# Shaping a nanobody against a PRC-barrel protein

A surface that mixes arginines, nonpolar side chains and exposed backbone poses a threefold problem: a binder must accommodate charge, cover hydrophobic patches and replace the hydrogen bonds that the backbone makes with water. Here that surface belongs to a PRC-barrel domain-containing protein from Pseudonocardiaceae, and the binder is a nanobody. All structures and binding changes come from computational modelling of the interface, with nothing measured.

Target sequence: MDRAAVDRLYDCDVLDRHGRPIGPVAELWVADGRPLWATVRRDGGPTLVPIRGAQVRDRRLVVPVEKREVENAPRVGGRELSEAEQAELYEHYGLRLPEQRLVRYERSTGVSAPTSRPSRRARRPRR

Starting nanobody: QGQLVESGGGLVQPGGSLRLSCADAGDTFSLNVMAWYRQAPGKERELVARIDIFGFTDYADFVKGRFTISRDNAKSTLYLQMNSLKPEDTAMYYCARLGLGPRGYSPSYWGQGTRVTVSA

Predicted complex (target, then binder):
Amino acid sequence: MDRAAVDRLYDCDVLDRHGRPIGPVAELWVADGRPLWATVRRDGGPTLVPIRGAQVRDRRLVVPVEKREVENAPRVGGRELSEAEQAELYEHYGLRLPEQRLVRYERSTGVSAPTSRPSRRARRPRR
Amino acid sequence: QGQLVESGGGLVQPGGSLRLSCADAGDTFSLNVMAWYRQAPGKERELVARIDIFGFTDYADFVKGRFTISRDNAKSTLYLQMNSLKPEDTAMYYCARLGLGPRGYSPSYWGQGTRVTVSA
Repeated sequence: MDRAAVDRLYDCDVLDRHGRPIGPVAELWVADGRPLWATVRRDGGPTLVPIRGAQVRDRRLVVPVEKREVENAPRVGGRELSEAEQAELYEHYGLRLPEQRLVRYERSTGVSAPTSRPSRRARRPRR
Repeated sequence: QGQLVESGGGLVQPGGSLRLSCADAGDTFSLNVMAWYRQAPGKERELVARIDIFGFTDYADFVKGRFTISRDNAKSTLYLQMNSLKPEDTAMYYCARLGLGPRGYSPSYWGQGTRVTVSA
């Protein structure tokens, strides 16, 4: 999938395999350059959903899991996913844990939210 | 939506190779999970390989590394590279567009098929 197509996933609302709404895409997580997970905004807070095998229909990302599984998923994934957090996610959804680590997808536009409290250090914007 | 047109089938000796192609005439190829199925005479169609919109693949057990599914979204084309062919691979091979529903994936549209014959 090319970069423009991946960037368009941020415009999608996520649905479960029954068409039930889960929430909009907030972040993508990749391994070997391919998207495998999405952070979805939900009333209970952001939640990671597996997207391998998903389809896109009219700006809706239909994922091969049920909404109830997402509602019960571990709450993980700040700026990074630890090895333990990644293992928790895979166990919850009954997926085989890969060797590759998930990293957050970096959008090409470079748009950033206003940062939380800033550091003068050039290495980190505030947020 | 658009038609699926397979090509690349033919007669080949055991141990040989073929590359099947499936051209999607529609404009939504990159949004669909795609698959190859096959049907030998007197048998039901069976999944050979599946590839999602991100390029992740799943293979039937009988493939055992001999076949490789791939996609080229720029050309709206699905491929199946078939190596180490055996007589039991003789079948009509079908390109399919899959839909995801409550029970998992199922074909929502079929191509017309291309014939593969593997004989000594």

Numbering runs sequentially along each chain, without an antibody scheme. Initially, Leu31 in the nanobody's first binding loop, CDR1, rests on target Val56. In CDR2, Phe54 lies against target Met1, Leu9, Pro35 and Ile51, while Asp58 forms a salt bridge with target Arg52. CDR3 hydrogen-bonds through its backbone to target Gln55. Each round edits the best design so far, called the working design.

Round 1. The predicted effect of Gly99Arg on affinity is strongly beneficial. This CDR3 glycine only grazes target Gln55, whereas arginine lies against target Arg57, and binder Ile53 gains contact with Gln55. Like charges usually repel, but arginines can stack, so the added packing plausibly outweighs the repulsion. The edit is carried forward.

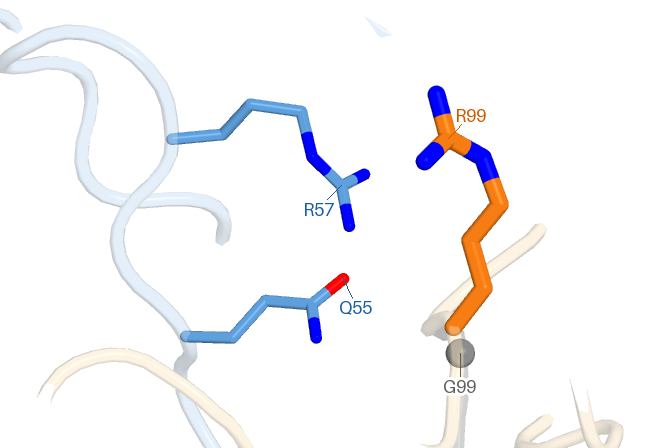
Gly99Arg beside target Gln55 and Arg57, with the old side chain gray, the new one orange and target residues blue. Throughout, dashed lines are the polar contacts of just the one model drawn; the text goes by what most predictions agree on, which may be fewer bonds.

Round 2. For modelled binding, Leu100His is severely detrimental. The CDR3 leucine fits against target Gln55, Val62, Val63 and Pro64, and its backbone bonds to Gln55. With histidine, no reliable binding arrangement emerges. A rigid, polar ring probably suits this largely nonpolar patch poorly, and leucine stays.

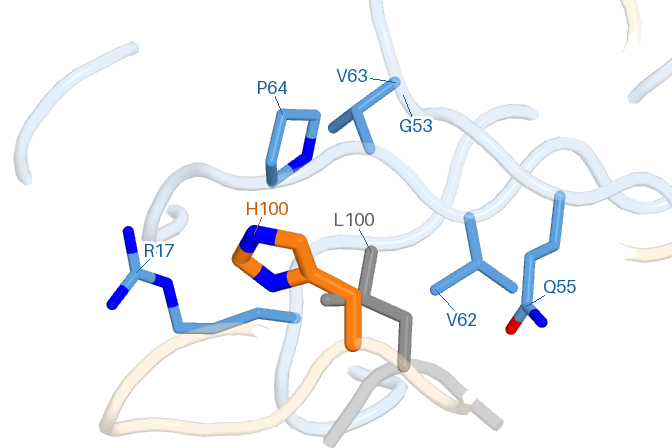
Leu100His with target Gln55, Val62, Val63 and Pro64.

Round 3. Checked in silico, Asp52Leu looks neutral. In CDR2, leucine gives up aspartate's hydrogen bond to the backbone of target Gly53 and rests on target Arg52 and Gly53. Binder Phe54 trades target Met1 for Ala5 and Val6; binder Tyr105 gains a hydrogen bond to the target backbone, while Leu31 loses one. Such gains and losses may cancel, and the edit is set aside.

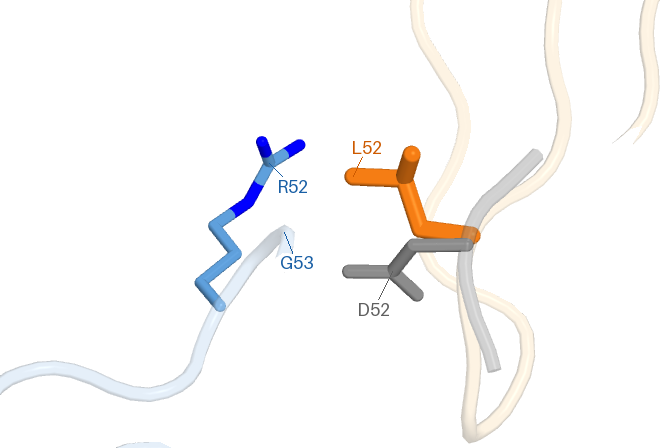
Asp52Leu beside target Arg52 and Gly53.

Round 4. When it comes to Asp52Ser with Ile53Leu, predicted binding stays about where it was. Serine hydrogen-bonds to the backbone of target Arg52 instead of Gly53. The neighbouring leucine keeps contact with target Gln55 but exchanges Met1 for Val56. Similar interactions seem to replace the old ones, and neither edit is kept.

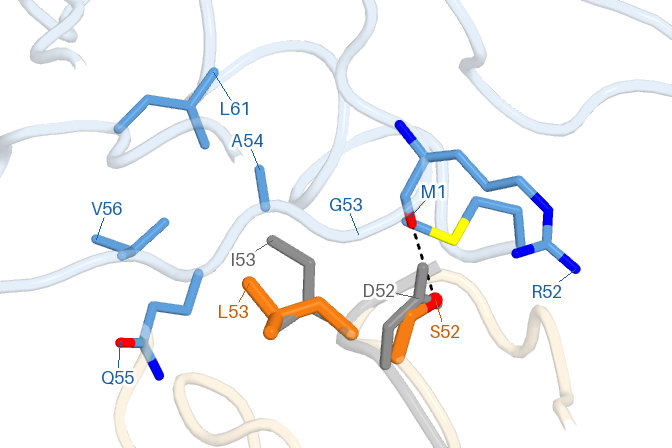
Asp52Ser and Ile53Leu with target Met1, Arg52, Gly53, Gln55 and Val56.

Round 5. Introduced into the working design, Gly101Gln produces a loss in computed binding. Both residues merely brush target Arg17, so the contacts do not explain the result. Glycine may permit a CDR3 backbone shape that other residues adopt less easily, and it is retained.

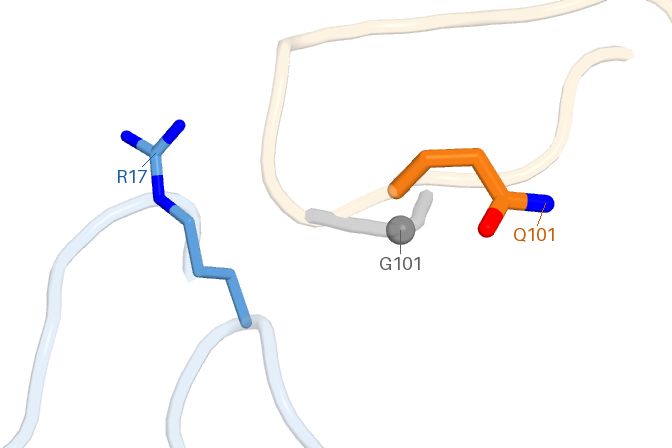
Gly101Gln near target Arg17.

Round 6. The expected effect of Thr57Ala with Leu100Val on affinity is beneficial. In the working design, Thr57 of CDR2 now hardly meets target Arg52; alanine restores a backbone hydrogen bond present at the start. In CDR3, the shorter valine keeps the bond to target Gln55 and the packing against Val62 and Pro64, exchanging Val63 for Arg17. Either edit could account for the gain, and both are carried forward.

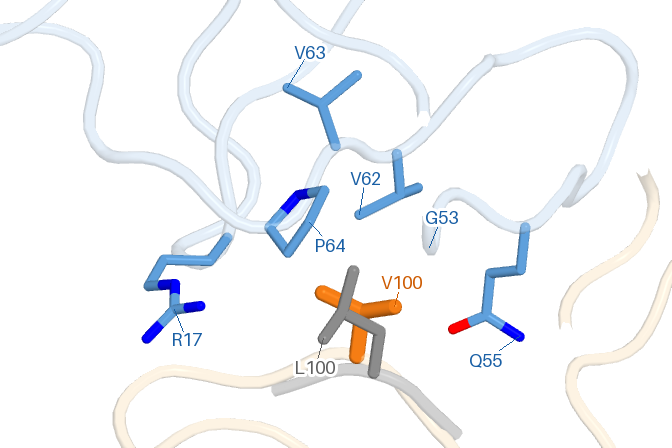
Leu100Val among target Arg17, Gln55, Val62, Val63 and Pro64.

Round 7. For predicted binding, Pro102Leu is strongly detrimental. Proline and leucine both lie against target His18, leaving no obvious lost contact to blame. Proline's ring restricts its backbone and may hold CDR3 in a useful shape. The proline stays.

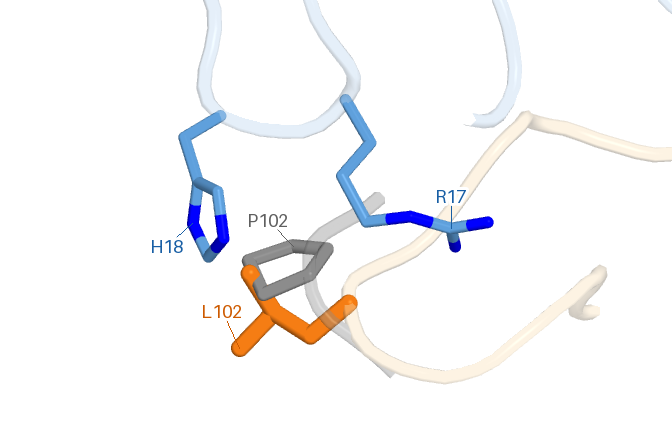
Pro102Leu beside target Arg17 and His18.

Round 8. Checked in silico, Asp52Asn with Arg99Asn looks like a major downgrade. Binder Asp52 bonds to the backbone of target Gly53, and Arg99 leans on target Arg57, but the variant cannot be placed with confidence. Losing the long arginine is a plausible cause given round 1, although the two effects cannot be separated. Both edits are dropped.

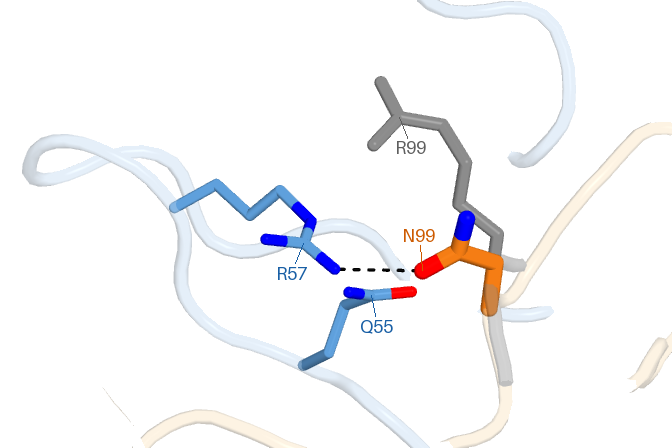
Arg99Asn with target Gln55 and Arg57.

Round 9. With Ile53Leu and Val100Trp, modelled binding gets much worse. The isoleucine touches target Met1 and Gln55, and the valine sits among target Arg17, Gln55, Val62 and Pro64; the variant yields no dependable complex. Because Ile53Leu is tolerated in round 4, albeit with another partner, suspicion falls on tryptophan's bulk. Neither edit is kept.

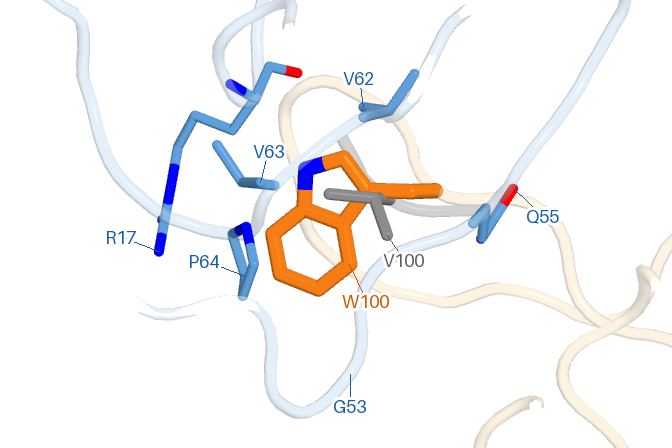
Val100Trp among target Arg17, Gln55, Val62 and Pro64.

Round 10. Introduced into the working design, Pro102Tyr produces a large loss in predicted binding. Tyrosine still meets target His18, just as leucine does, so contact alone again offers no explanation. The result strengthens the inference that proline's backbone geometry matters, and proline remains.

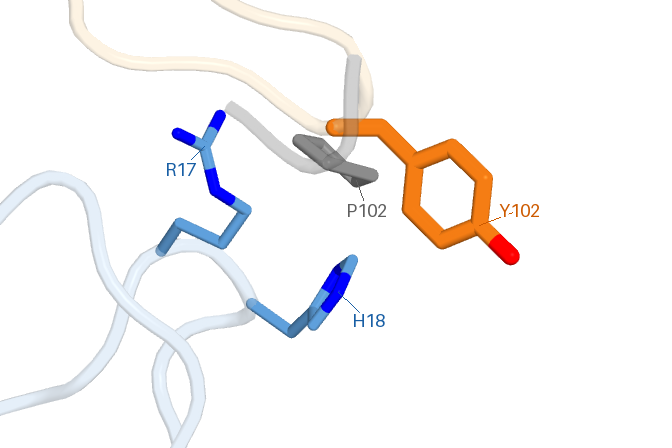
Pro102Tyr beside target Arg17 and His18.

Round 11. The computed effect of Asp52Asn with Phe54Trp on affinity is severely detrimental. Binder Phe54 occupies the hydrophobic patch of target Met1, Leu9, Pro35 and Ile51, and the variant has no trustworthy placement. Tryptophan may be too large, but Asp52Asn also features in the loss of round 8 and could contribute. Both edits are discarded.

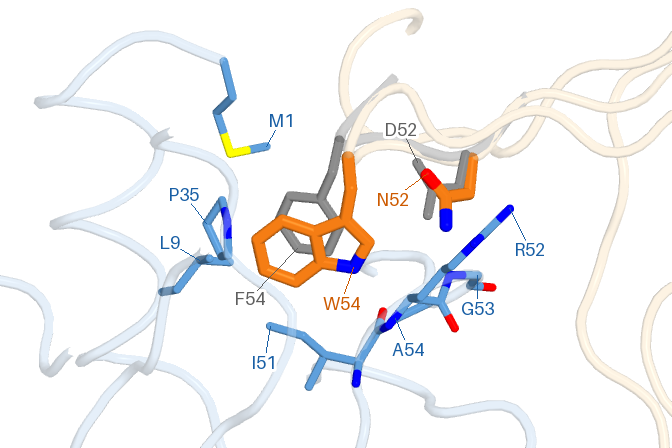
Phe54Trp and Asp52Asn laid onto the earlier design's pose, with target Met1, Leu9, Pro35, Ile51 and Gly53.

Round 12. For modelled binding, Gly101Val with Ser108Asp is detrimental. Valine, like glycine, only skims target Arg17. Further along CDR3, aspartate forms a salt bridge with target Arg57 where serine has no lasting contact, and the backbone of binder Pro102 gains a bond to Arg17. These additions do not explain a loss; removing glycine may cost more than they return, consistent with round 5. The working design is unchanged.

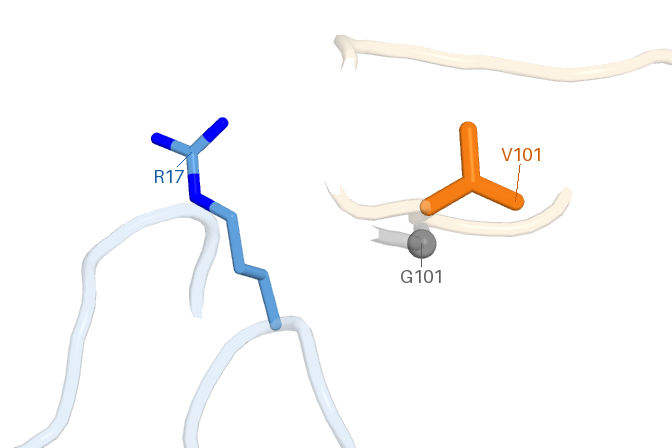
Gly101Val near target Arg17.

Round 13. Checked in silico, Val33Gln with Phe56Asp looks like an even trade. Position 33 in CDR1 scarcely reaches the target with either residue. In CDR2, aspartate gives up phenylalanine's packing against target Arg34 and Leu36, keeps contact with Arg52 and forms a salt bridge with Arg34. The backbone of binder Phe54 also bonds to Arg34, while binder Tyr105 exchanges its bond to target Gly53 for contact with Pro64. These changes may offset one another, and neither edit is adopted.

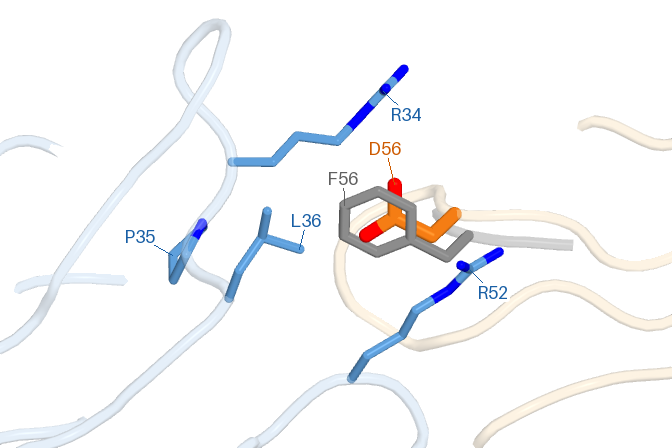
Phe56Asp with target Arg34, Leu36 and Arg52.

Round 14. When it comes to Val33Ala with Gly55Asn, predicted binding gets far worse. Binder Val33 lightly touches target Gly53 through Gln55, and Gly55 in CDR2 just reaches target Arg34. No convincing complex is found for the variant. Such faint contacts suggest that one or both residues instead support loop shape, and both are retained.

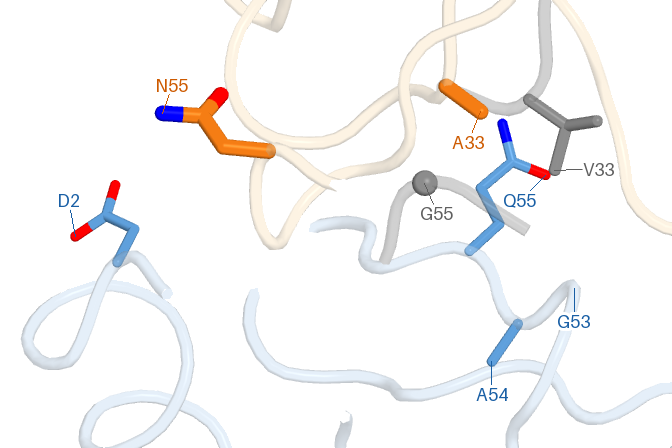
Val33Ala and Gly55Asn with target Asp2, Gly53, Ala54 and Gln55.

Round 15. Introduced into the working design, Phe56Ser produces a gain in expected binding. Serine keeps contact with target Arg52 but sheds the ring's packing against Arg34 and Leu36. Backbone hydrogen bonds appear from binder Phe54 to target Arg34 and from binder Val100 to target Arg57. Removing the ring may let the loop settle against Arg34, since that bond also appears in round 13, though there without a net gain. The edit is carried forward.

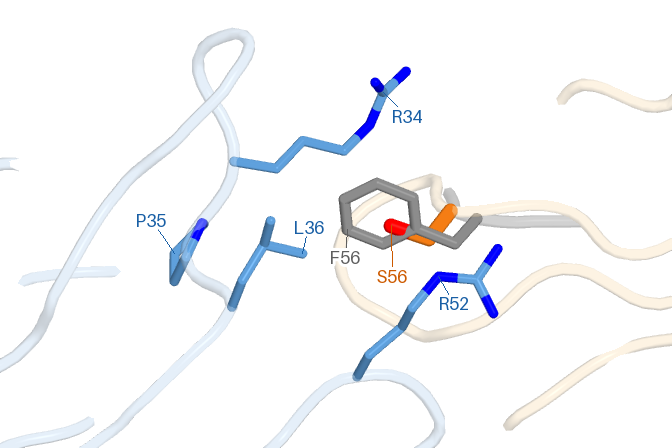
Phe56Ser with target Arg34, Leu36 and Arg52.

Round 16. The predicted effect of Pro102Asn on affinity is detrimental. Asparagine keeps contact with target His18 and adds a hydrogen bond to it, while binder Ile53 loses contact with target Gln55. That bond may explain why the penalty is milder than with leucine or tyrosine, but proline is still preferred and stays.

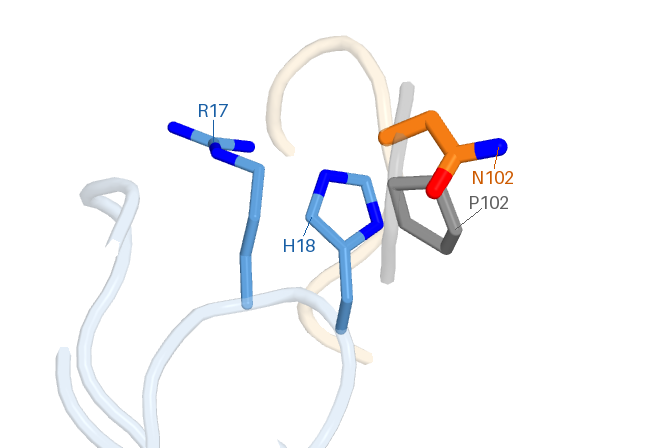
Pro102Asn beside target Arg17 and His18.

The best design overall comes from round 15. It combines Phe56Ser, Thr57Ala, Gly99Arg and Leu100Val, and is predicted to bind far better than the start, with a confidently modelled interface.

Final nanobody: QGQLVESGGGLVQPGGSLRLSCADAGDTFSLNVMAWYRQAPGKERELVARIDIFGSADYADFVKGRFTISRDNAKSTLYLQMNSLKPEDTAMYYCARLRVGPRGYSPSYWGQGTRVTVSA

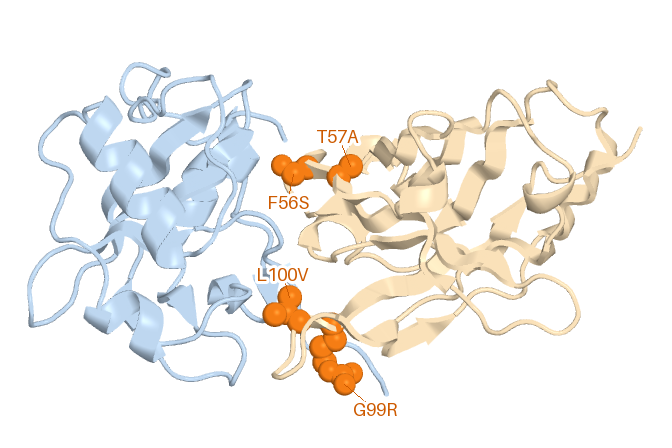
The final complex, with the target pale blue, the binder pale orange and side chains that differ from the start as orange spheres.

The predictions favor a binder that combines fitted hydrophobic contacts with backbone hydrogen bonds to target Arg34, Arg52 and the strand from Gln55 to Arg57. In CDR2, the favored design places Phe54 on the patch around target Leu9 and Ile51, follows it with small residues at 56 and 57, and pairs Asp58 with target Arg52. Binder position 52 need not be charged. In CDR1, Leu31 lies along target Val56. In CDR3, the predictions favor a long arginine at 99 beside target Arg57 and a compact aliphatic residue at 100 against target Val62 and Pro64.

They disfavor histidine or, probably, tryptophan at binder position 100, and every tested replacement of Gly101 or Pro102. Enlarging Phe54 or Gly55 is also suspect, though only paired edits support that caution. An added salt bridge or hydrogen bond does not guarantee better predicted binding here, especially when it comes at the expense of a residue that may shape a loop.